Interviewer: What surface of the target does the binder cover?

Designer: The target is a DUF5082 domain-containing protein from Lentilactobacillus, possibly one domain of a longer chain. The modelled site runs along helices and the loops beside them. Much of it is greasy, built from leucine, valine, isoleucine and alanine, with a histidine, a phenylalanine and several positively charged residues among them. The binder is a nanobody, which reaches out with three loops, CDR1, CDR2 and CDR3. Everything said here about binding, poses and outcomes alike, comes from computed structures, not from measurements.

Interviewer: These are the two chains, each numbered straight along its sequence.
Target: MDVTINQKFEALTNELHQTQAELADTRRELDKVKQNAPKSRRSGEWQKLRKEINEYVNSLDGKTAGRTWALIDAINTVIRFHVNIRNVNQINETNIDEARKTFEALKKIV
Starting nanobody, the first parent: QVQLQESGGGLVQPGGSLRLSCAASGSISGIPIMGWYRQVPGKERELVATIFPQNFPIFADSARGRFTISRGNAKNTVYLQMNNLKPEDTAVYYCWSLDLSTGLTPTWGQGTQVTVSS

Co-folded model of the target and the binder:
């Protein structure tokens, strides 16, 4: 009897679809934030951190093999997950210290 | 706490291939960043490859084009496929895992020896 196997497979399939939907929703939310950016003054904390991330990644010129945007995006994504925010424009005085700690930890593995 | 189990090292001729595996177990709350370092005796450890939760890989120049890194299913396992191996790839390869949802300090494995000898 493979009823339990079928239930487990269906559950895993549902989790995959859920993750894909969440990724698509995150992308749509990012697009909305980009379209409505004027309401977000672009926090000074985020602008300083963004500049530091960009400068760091550009200093790795040979390591990225021309994929600097992909590494920047990966770093930003990890920061968002660690500080539990949906987009980097939500970086502010309350979470900037943890965002910076995350970036420093990521420097050690790039 | 997370524990790492490495496997797949060994002796291989130049031009050969090896596949290293690393399984993370224990208290895992998310999809960790994982990767591999290597160390030749007398030298500092060298980052070989990193794989981010979105399956985005980063490789050292010495590995790019010859090595690939991939993530297994939900068991938090990563693989380092090493092709066209050269004597300079001889080293102890260490797996590491970082789950930023629980901390900023990576966990290290015990290492597995890779020897490329003619």
């Amino acid at each position: 009897m493979d009823v339990t196997i079928n239930q487990k497979f269906e559950a895993l399939t549902n989790e995959l679809h859920q993750t894909q939907a969440e990724l698509a929703d995150t992308r749509r939310e990012l697009d909305k934030v980009k379209q409505n950016a004027p309401k977000s003054r672009r926090s000074g904390e985020w602008q300083k951190l963004r500049k530091e991330i960009n400068e760091y990644v550009n200093s790795l010129d040979g390591k990225t093999a021309g994929r600097t945007w992909a590494l920047i995006d990966a770093i930003n994504t990890v920061i968002r997950f660690h500080v539990n925010i949906r987009n980097v424009n939500q970086i502010n005085e309350t979470n900037i210290d943890e965002a910076r700690k995350t970036f420093e930890a990521l420097k050690k593995i790039v | 706490q997370v524990q790492l189990q490495e496997s797949g090292g060994g002796l291989v001729q130049p031009g050969g291939s090896l596949r290293l595996s690393c399984a993370a177990s224990g208290s895992i709350s998310g999809i960790p960043i994982m990767g591999w370092y290597r160390q030749v005796p007398g030298k500092e450890r060298e980052l070989v490859a990193t794989i981010f939760p979105q399956n985005f890989p980063i490789f050292a120049d010495s590995a790019r084009g010859r090595f690939t890194i991939s993530r297994g299913n939900a068991k938090n396992t990563v693989y380092l496929q090493m092709n066209n191996l050269k004597p300079e790839d001889t080293a102890v390869y260490y797996c590491w895992s970082l789950d930023l949802s629980t901390g900023l300090t990576p966990t290290w494995g015990q290492g597995t020896q890779v020897t490329v000898s003619s």
Round one combines Q54H in CDR2 with L100S, G103N and L104F in CDR3. What do the old residues touch?

Designer: That is unknown, because the starting design has no pose worth trusting. The predicted outcome is that the variant probably underperforms the parent, which stays. The new pose is just as uncertain, so the contacts can't explain the result or separate the four mutations.

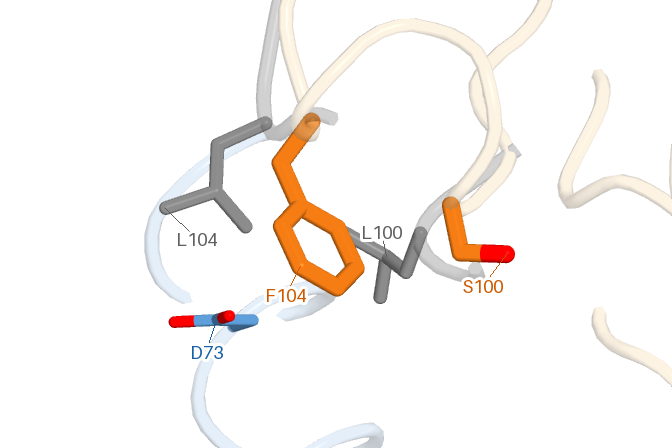
L104F and L100S near target residue D73, with the old side chains gray, the new ones orange and the target blue; the old binder is laid onto the new pose. Here and below, any dashes link polar atoms that lie close in one sampled model; the text follows the consensus of the predictions, so the two can differ.

Interviewer: F56W is a single swap in CDR2, one aromatic for a larger one. Is it a stronger binder than the parent, or a weaker one?

Designer: F56's contacts are also unresolved. The prediction says a weaker one, so the parent is kept. W56 has no reliable contacts either, and nothing in the pose says why it loses.

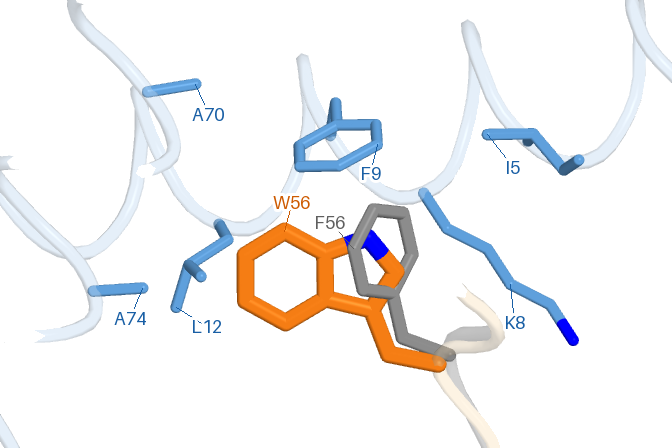
F56W near target residues F9, L12, A70 and A74, with the old binder laid onto the new pose.

Interviewer: Would you expect F52I, also in CDR2, to help this binder engage the target?

Designer: F52's starting contacts can't be read. No, it is predicted to hinder engagement, and the parent is unchanged. I52 can't be placed with confidence. Losing the aromatic ring may matter, but that is inference from chemistry alone.

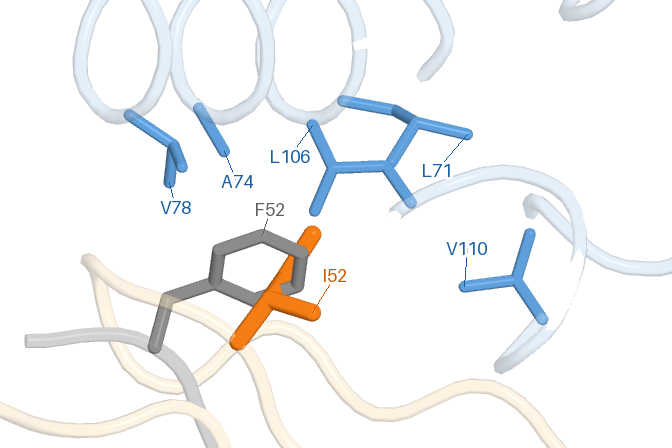
F52I near target residues L71, A74, V78, L106 and V110.

Interviewer: Now I33N in CDR1, T50N in CDR2, and L98N and L104F in CDR3 go in together. What would you expect?

Designer: None of the four old residues has a dependable contact to report. Expect weaker binding, likely, so the parent holds. The new contacts are unclear too. I33N and L98N trade greasy side chains for polar ones, which may hurt, but the round can't isolate either.

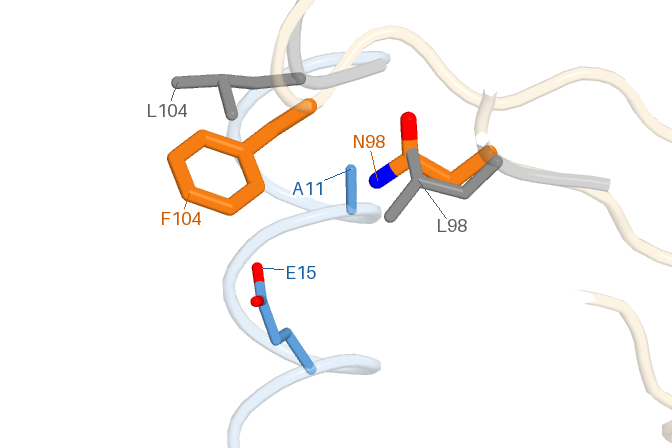
L104F and L98N near target residues A11 and E15, with the old binder laid onto the new pose.

Interviewer: L100P changes one CDR3 residue. If the binder carried it, would its binding get stronger?

Designer: L100 has no trustworthy contacts beforehand. Yes, it is predicted to get much stronger, and L100P becomes the parent. The pose is now readable: P100 rests against the target's V78, F81 and H82, and its backbone hydrogen-bonds to H82. Proline is rigid, which may help hold the loop in a shape that suits this surface.

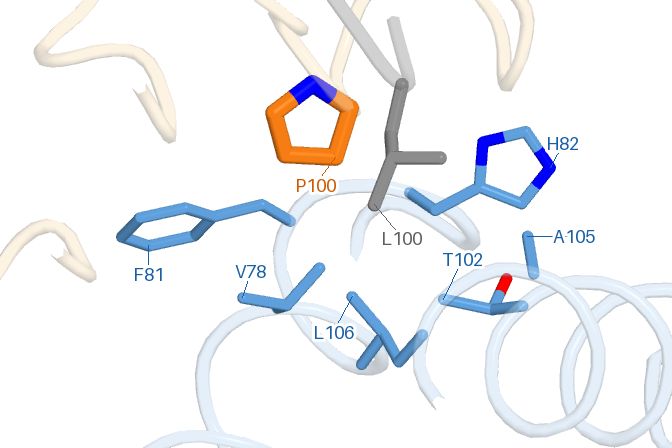
L100P near target residues V78, F81, H82 and A105.

Interviewer: With P100 in the parent, the next round joins I33F in CDR1, F52L in CDR2, and P100D and S101Y in CDR3. What is at stake?

Designer: I33 sits against the target's V78 and I109. F52 covers L71, A74, V78 and V110. P100 has the contacts just described, and S101 only grazes F81. The variant probably underperforms the parent by a wide margin, so it is dropped. Its pose is no longer reliable. P100D puts a charge where a nonpolar ring met V78 and F81, a plausible part of the loss, though the four mutations can't be separated.

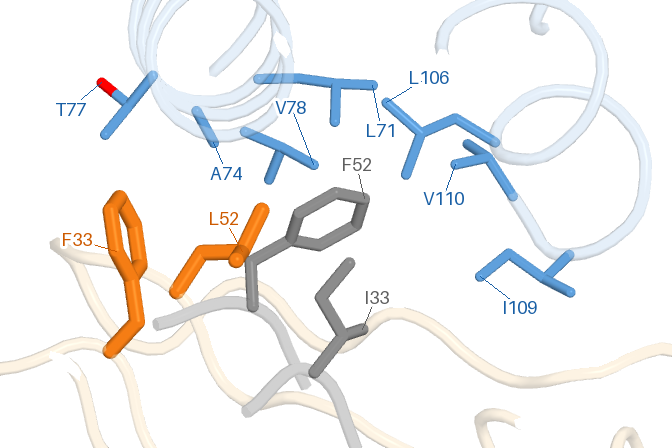
F52L and I33F near target residues L71, A74, V78, I109 and V110.

Interviewer: F56V goes in alone. Stronger or weaker?

Designer: F56 lies over the target's R67, A70 and L71. Neither; it is predicted to bind about equally well, and the parent is retained. V56 keeps A70 and L71 but gives up R67, and P100 loses its side-chain contact with H82. A smaller greasy residue seems enough to cover A70 and L71.

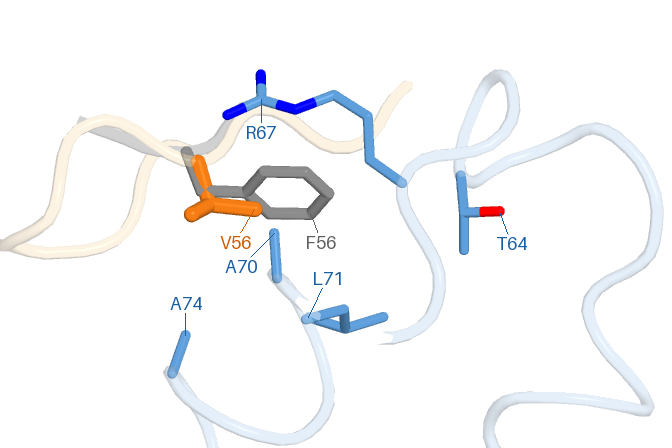
F56V near target residues R67, A70 and L71.

Interviewer: Would P32F in CDR1, F56G in CDR2, and P100L and G103V in CDR3 help together?

Designer: P32 has no lasting contact, and G103 only brushes H82. F56 covers R67, A70 and L71, while P100 holds V78, F81 and H82. No, the set is predicted to hinder engagement badly, and the parent stays. No dependable pose remains. P100L undoes the earlier gain, which may account for part of the drop.

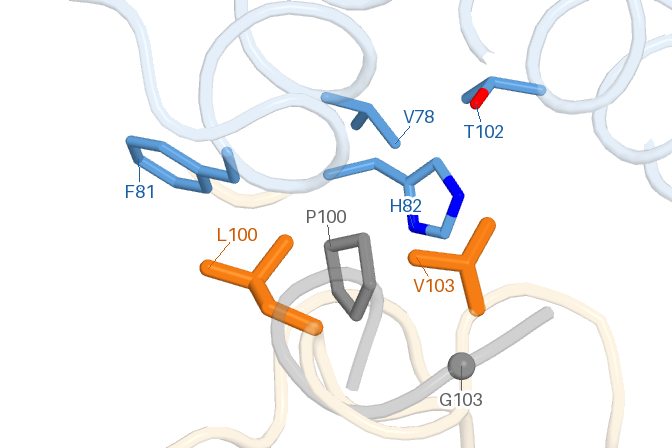
P100L and G103V near target residues V78, F81 and H82, with the variant laid onto the earlier design's pose.

Interviewer: What would you expect from F52N in CDR2 with P100L, G103P and L104P in CDR3?

Designer: F52 and P100 have the contacts already given, and G103 just reaches H82. L104 nestles among the target's H82, K101, T102 and A105. Expect much weaker binding, probably; the parent is not replaced. The new contacts can't be trusted. F52N sets a polar side chain against a greasy patch, one likely cost among several possible ones.

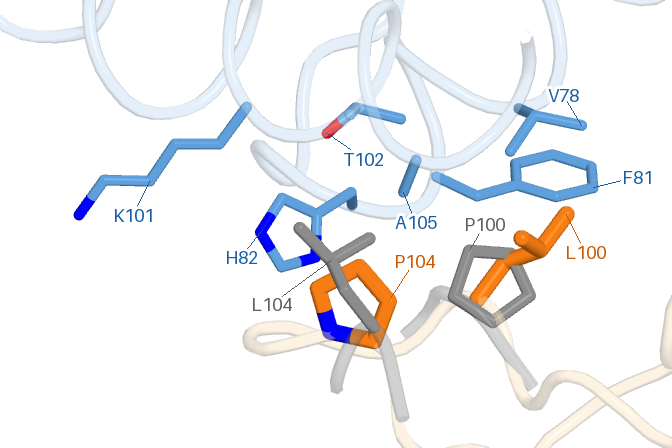
L104P and P100L near target residues V78, F81, H82, K101 and A105, with the variant laid onto the earlier design's pose.

Interviewer: I31F and P32A in CDR1, F56V in CDR2 and T102R in CDR3 make the next set. Does binding get stronger?

Designer: I31, P32 and T102 have no steady contact in the parent, while F56 covers R67, A70 and L71. Yes, it is predicted to get stronger, and all four mutations carry forward in the new parent. F31 now meets the target's T77 and F81. V56 keeps A70 and L71, while A32 and R102 still touch nothing consistently. Elsewhere, F52 trades V78 for I109, P53 reaches V78, and N55's backbone hydrogen-bonds to R67. F31's aromatic ring is a likely contributor, but no round tests it alone.

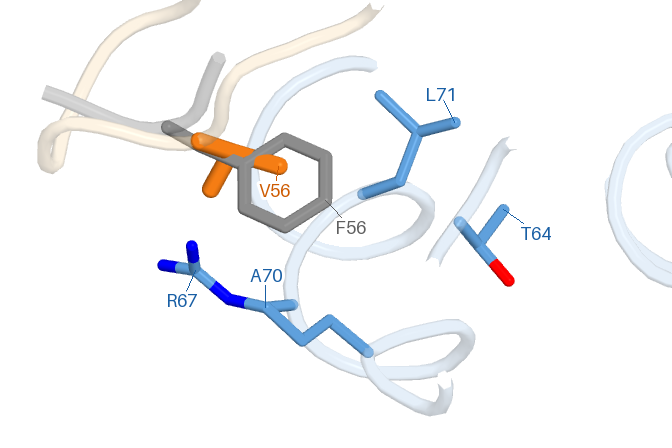
F56V near target residues R67, A70 and L71.

Interviewer: How does I58Y in CDR2 compare with this new parent?

Designer: I58 touches the target's K63, L71 and V110. The variant probably underperforms, so the parent remains. Y58 keeps only V110. The framework residue L47 also loses I109, and N55's backbone bond to R67 disappears. Tyrosine is larger and more polar than isoleucine, and probably fits less well here.

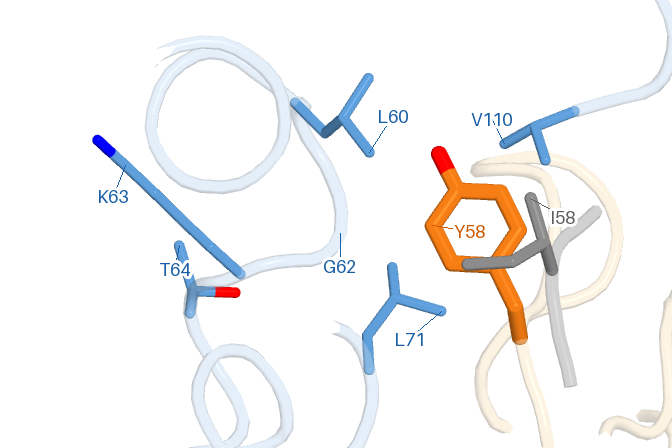
I58Y near target residues K63, L71 and V110.

Interviewer: Is the combination of F31Q and I33L in CDR1, F52Q in CDR2 and L104N in CDR3 stronger or weaker?

Designer: F31 meets T77 and F81, and I33 meets V78 and I109. F52 covers L71, A74, I109 and V110, and L104 sits by H82, K101, T102 and A105. A far weaker one, by prediction; the parent stands. The pose becomes unreliable. Three of the mutations put polar side chains where greasy ones made contact, which likely hurts as a group.

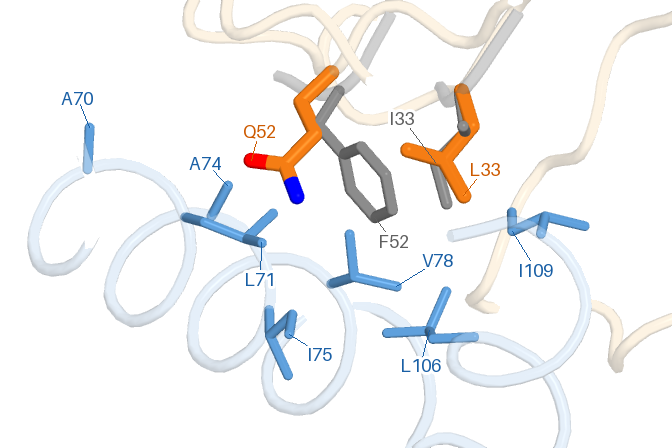
F52Q and I33L near target residues L71, A74, V78 and I109, with the variant laid onto the earlier design's pose.

Interviewer: Would I33D in CDR1, P57I in CDR2, and S101I and G103Y in CDR3 help?

Designer: I33 rests on V78 and I109. The others have only marginal contacts: P57 with K63 and R67, S101 with F81, and G103 with H82. No, they are predicted to hinder engagement severely, and the parent is kept. No firm contacts survive to compare. I33D places a negative charge against two greasy residues, a reasonable suspect but not an isolated one.

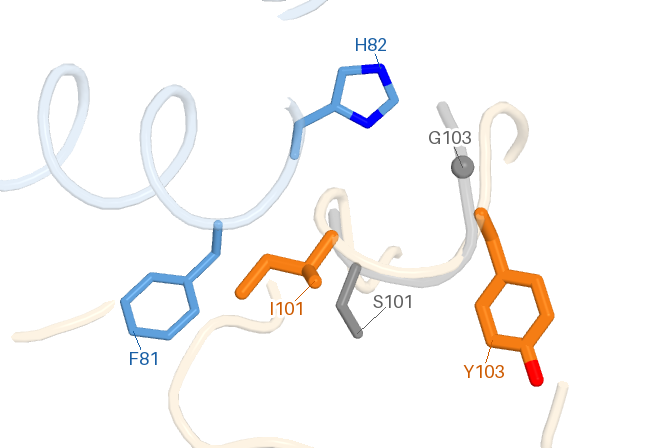
S101I and G103Y near target residues F81 and H82, with the variant laid onto the earlier design's pose.

Interviewer: F52Y keeps the ring and adds a hydroxyl. What would you expect?

Designer: F52 covers L71, A74, I109 and V110. Expect weaker binding, likely, so the parent keeps its phenylalanine. Y52 holds L71, A74 and V110, loses I109, and gains I75 and L106. I33 also gains L106, but L47 drops I109 and R64 drops K63. The added polar group may sit poorly among greasy neighbors, since the new contacts don't bring a predicted gain.

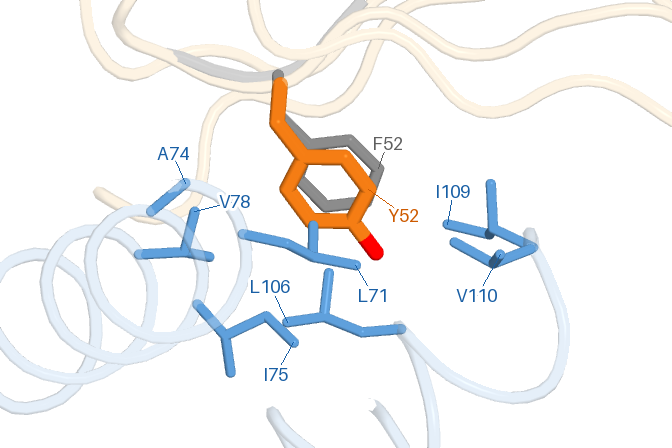
F52Y near target residues L71, A74, I75, L106, I109 and V110.

Interviewer: If the binder carried F52W and V56R in CDR2 with P100K and L104F in CDR3, would it bind more strongly?

Designer: F52 and L104 have the contacts described above. V56 covers A70 and L71, while P100 touches V78 and H82 and keeps its backbone bond to H82. No, it is predicted to weaken greatly, and the parent survives. The new pose isn't dependable. V56R and P100K bring positive charges to spots where nonpolar side chains met greasy residues, which may contribute.

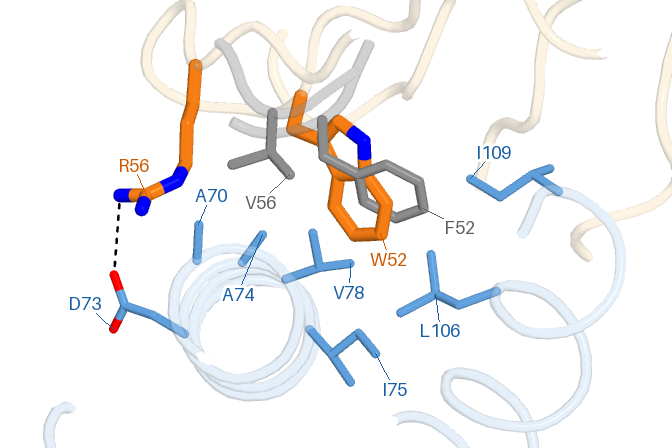
F52W and V56R near target residues A70, A74, V78, L106 and I109.

Interviewer: Four CDR2 mutations come together here: Q54Y, V56W, P57K and I58M. How do they compare with the parent?

Designer: Q54 skims R67, D73 and T77, and P57 skims K63 and R67. V56 covers A70 and L71, and I58 touches K63, L71 and V110. The set probably underperforms by a large margin, so the parent is unchanged. Y54 lightly meets T77 and F81, W56 adds R67, K57 finds no steady partner, and M58 loses K63. F31 also loses T77, while L47 and F52 lose I109. K57 adds positive charge near K63 and R67, so repulsion may play a part.

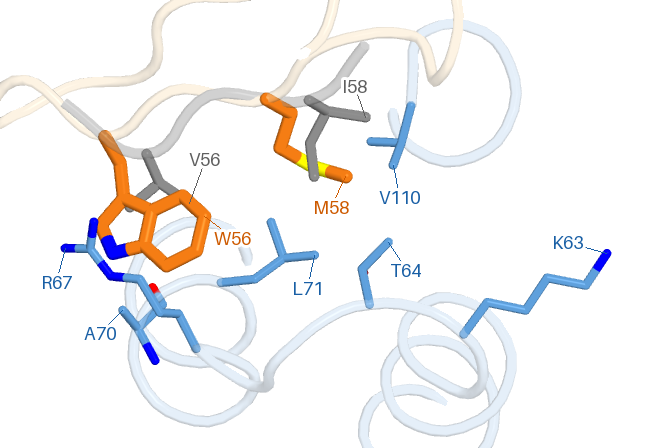
V56W and I58M near target residues K63, R67, A70, L71 and V110.

Interviewer: F31I in CDR1, N55D in CDR2, and P100V and L104T in CDR3: stronger or weaker?

Designer: F31 meets T77 and F81, and N55's backbone bonds to R67. P100 touches V78 and H82, with its backbone bond to H82, and L104 sits by H82, K101, T102 and A105. A much weaker one, by prediction, and the parent stays. No trustworthy contacts remain. L104T swaps a greasy side chain for a smaller, more polar one, a possible factor among the four.

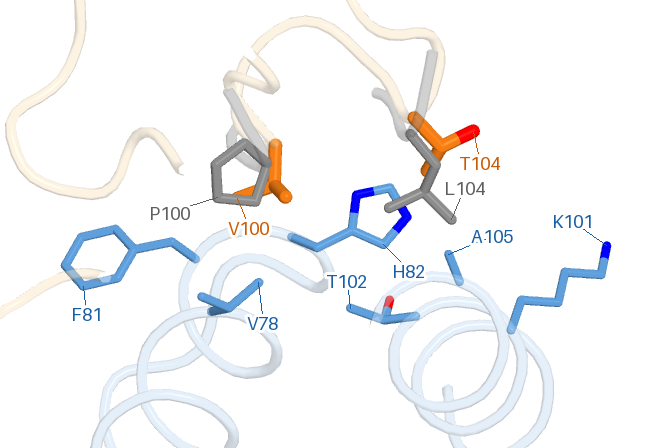
L104T and P100V near target residues V78, F81, H82, K101 and A105, with the variant laid onto the earlier design's pose.

Interviewer: Which sequence stands as the best overall?

Designer: The parent from the round that brought in F31, A32, V56 and R102, which also carries P100. It is predicted to bind far better than the starting design, with moderate confidence in its interface.
Best design: QVQLQESGGGLVQPGGSLRLSCAASGSISGFAIMGWYRQVPGKERELVATIFPQNVPIFADSARGRFTISRGNAKNTVYLQMNNLKPEDTAVYYCWSLDPSRGLTPTWGQGTQVTVSS

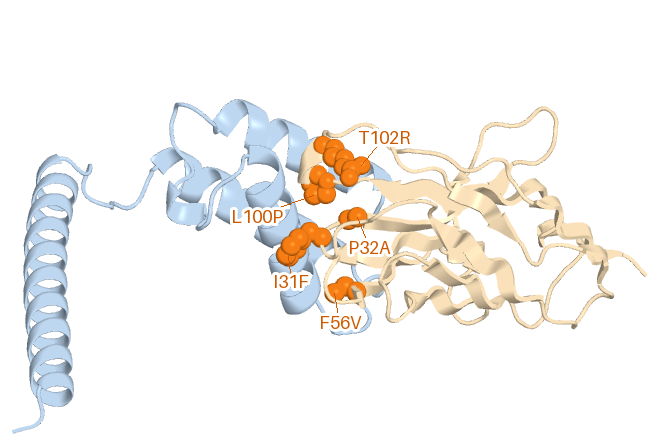
The whole complex, with the target pale blue, the binder pale orange, and the side chains that differ from the start shown as orange spheres.

Interviewer: What does this target want from a binder?

Designer: The predictions favor a greasy CDR2 set against the helices. Position 52 carries much of it and favors phenylalanine: isoleucine and tyrosine each lose when tried alone. Position 58 favors isoleucine over tyrosine. Position 56 accepts phenylalanine or valine about equally, while tryptophan loses in the starting design.

In CDR3, proline at 100 has the clearest support, as a single mutation with a large predicted gain; every later set that removes it does far worse. L104, beside H82 and A105, looks worth keeping greasy, though its replacements are only tested in company. The same doubt applies in CDR1 to I33, which lies against V78 and I109, and to an aromatic at 31, near T77 and F81.

What to avoid, on these predictions, is polar or charged side chains facing the greasy patch around L71, A74, V78 and I109. Extra positive charge near K63 and R67 also looks risky, though that rests on mixed sets. And added contacts alone are no guarantee: F52Y gains some and is still predicted to bind more weakly.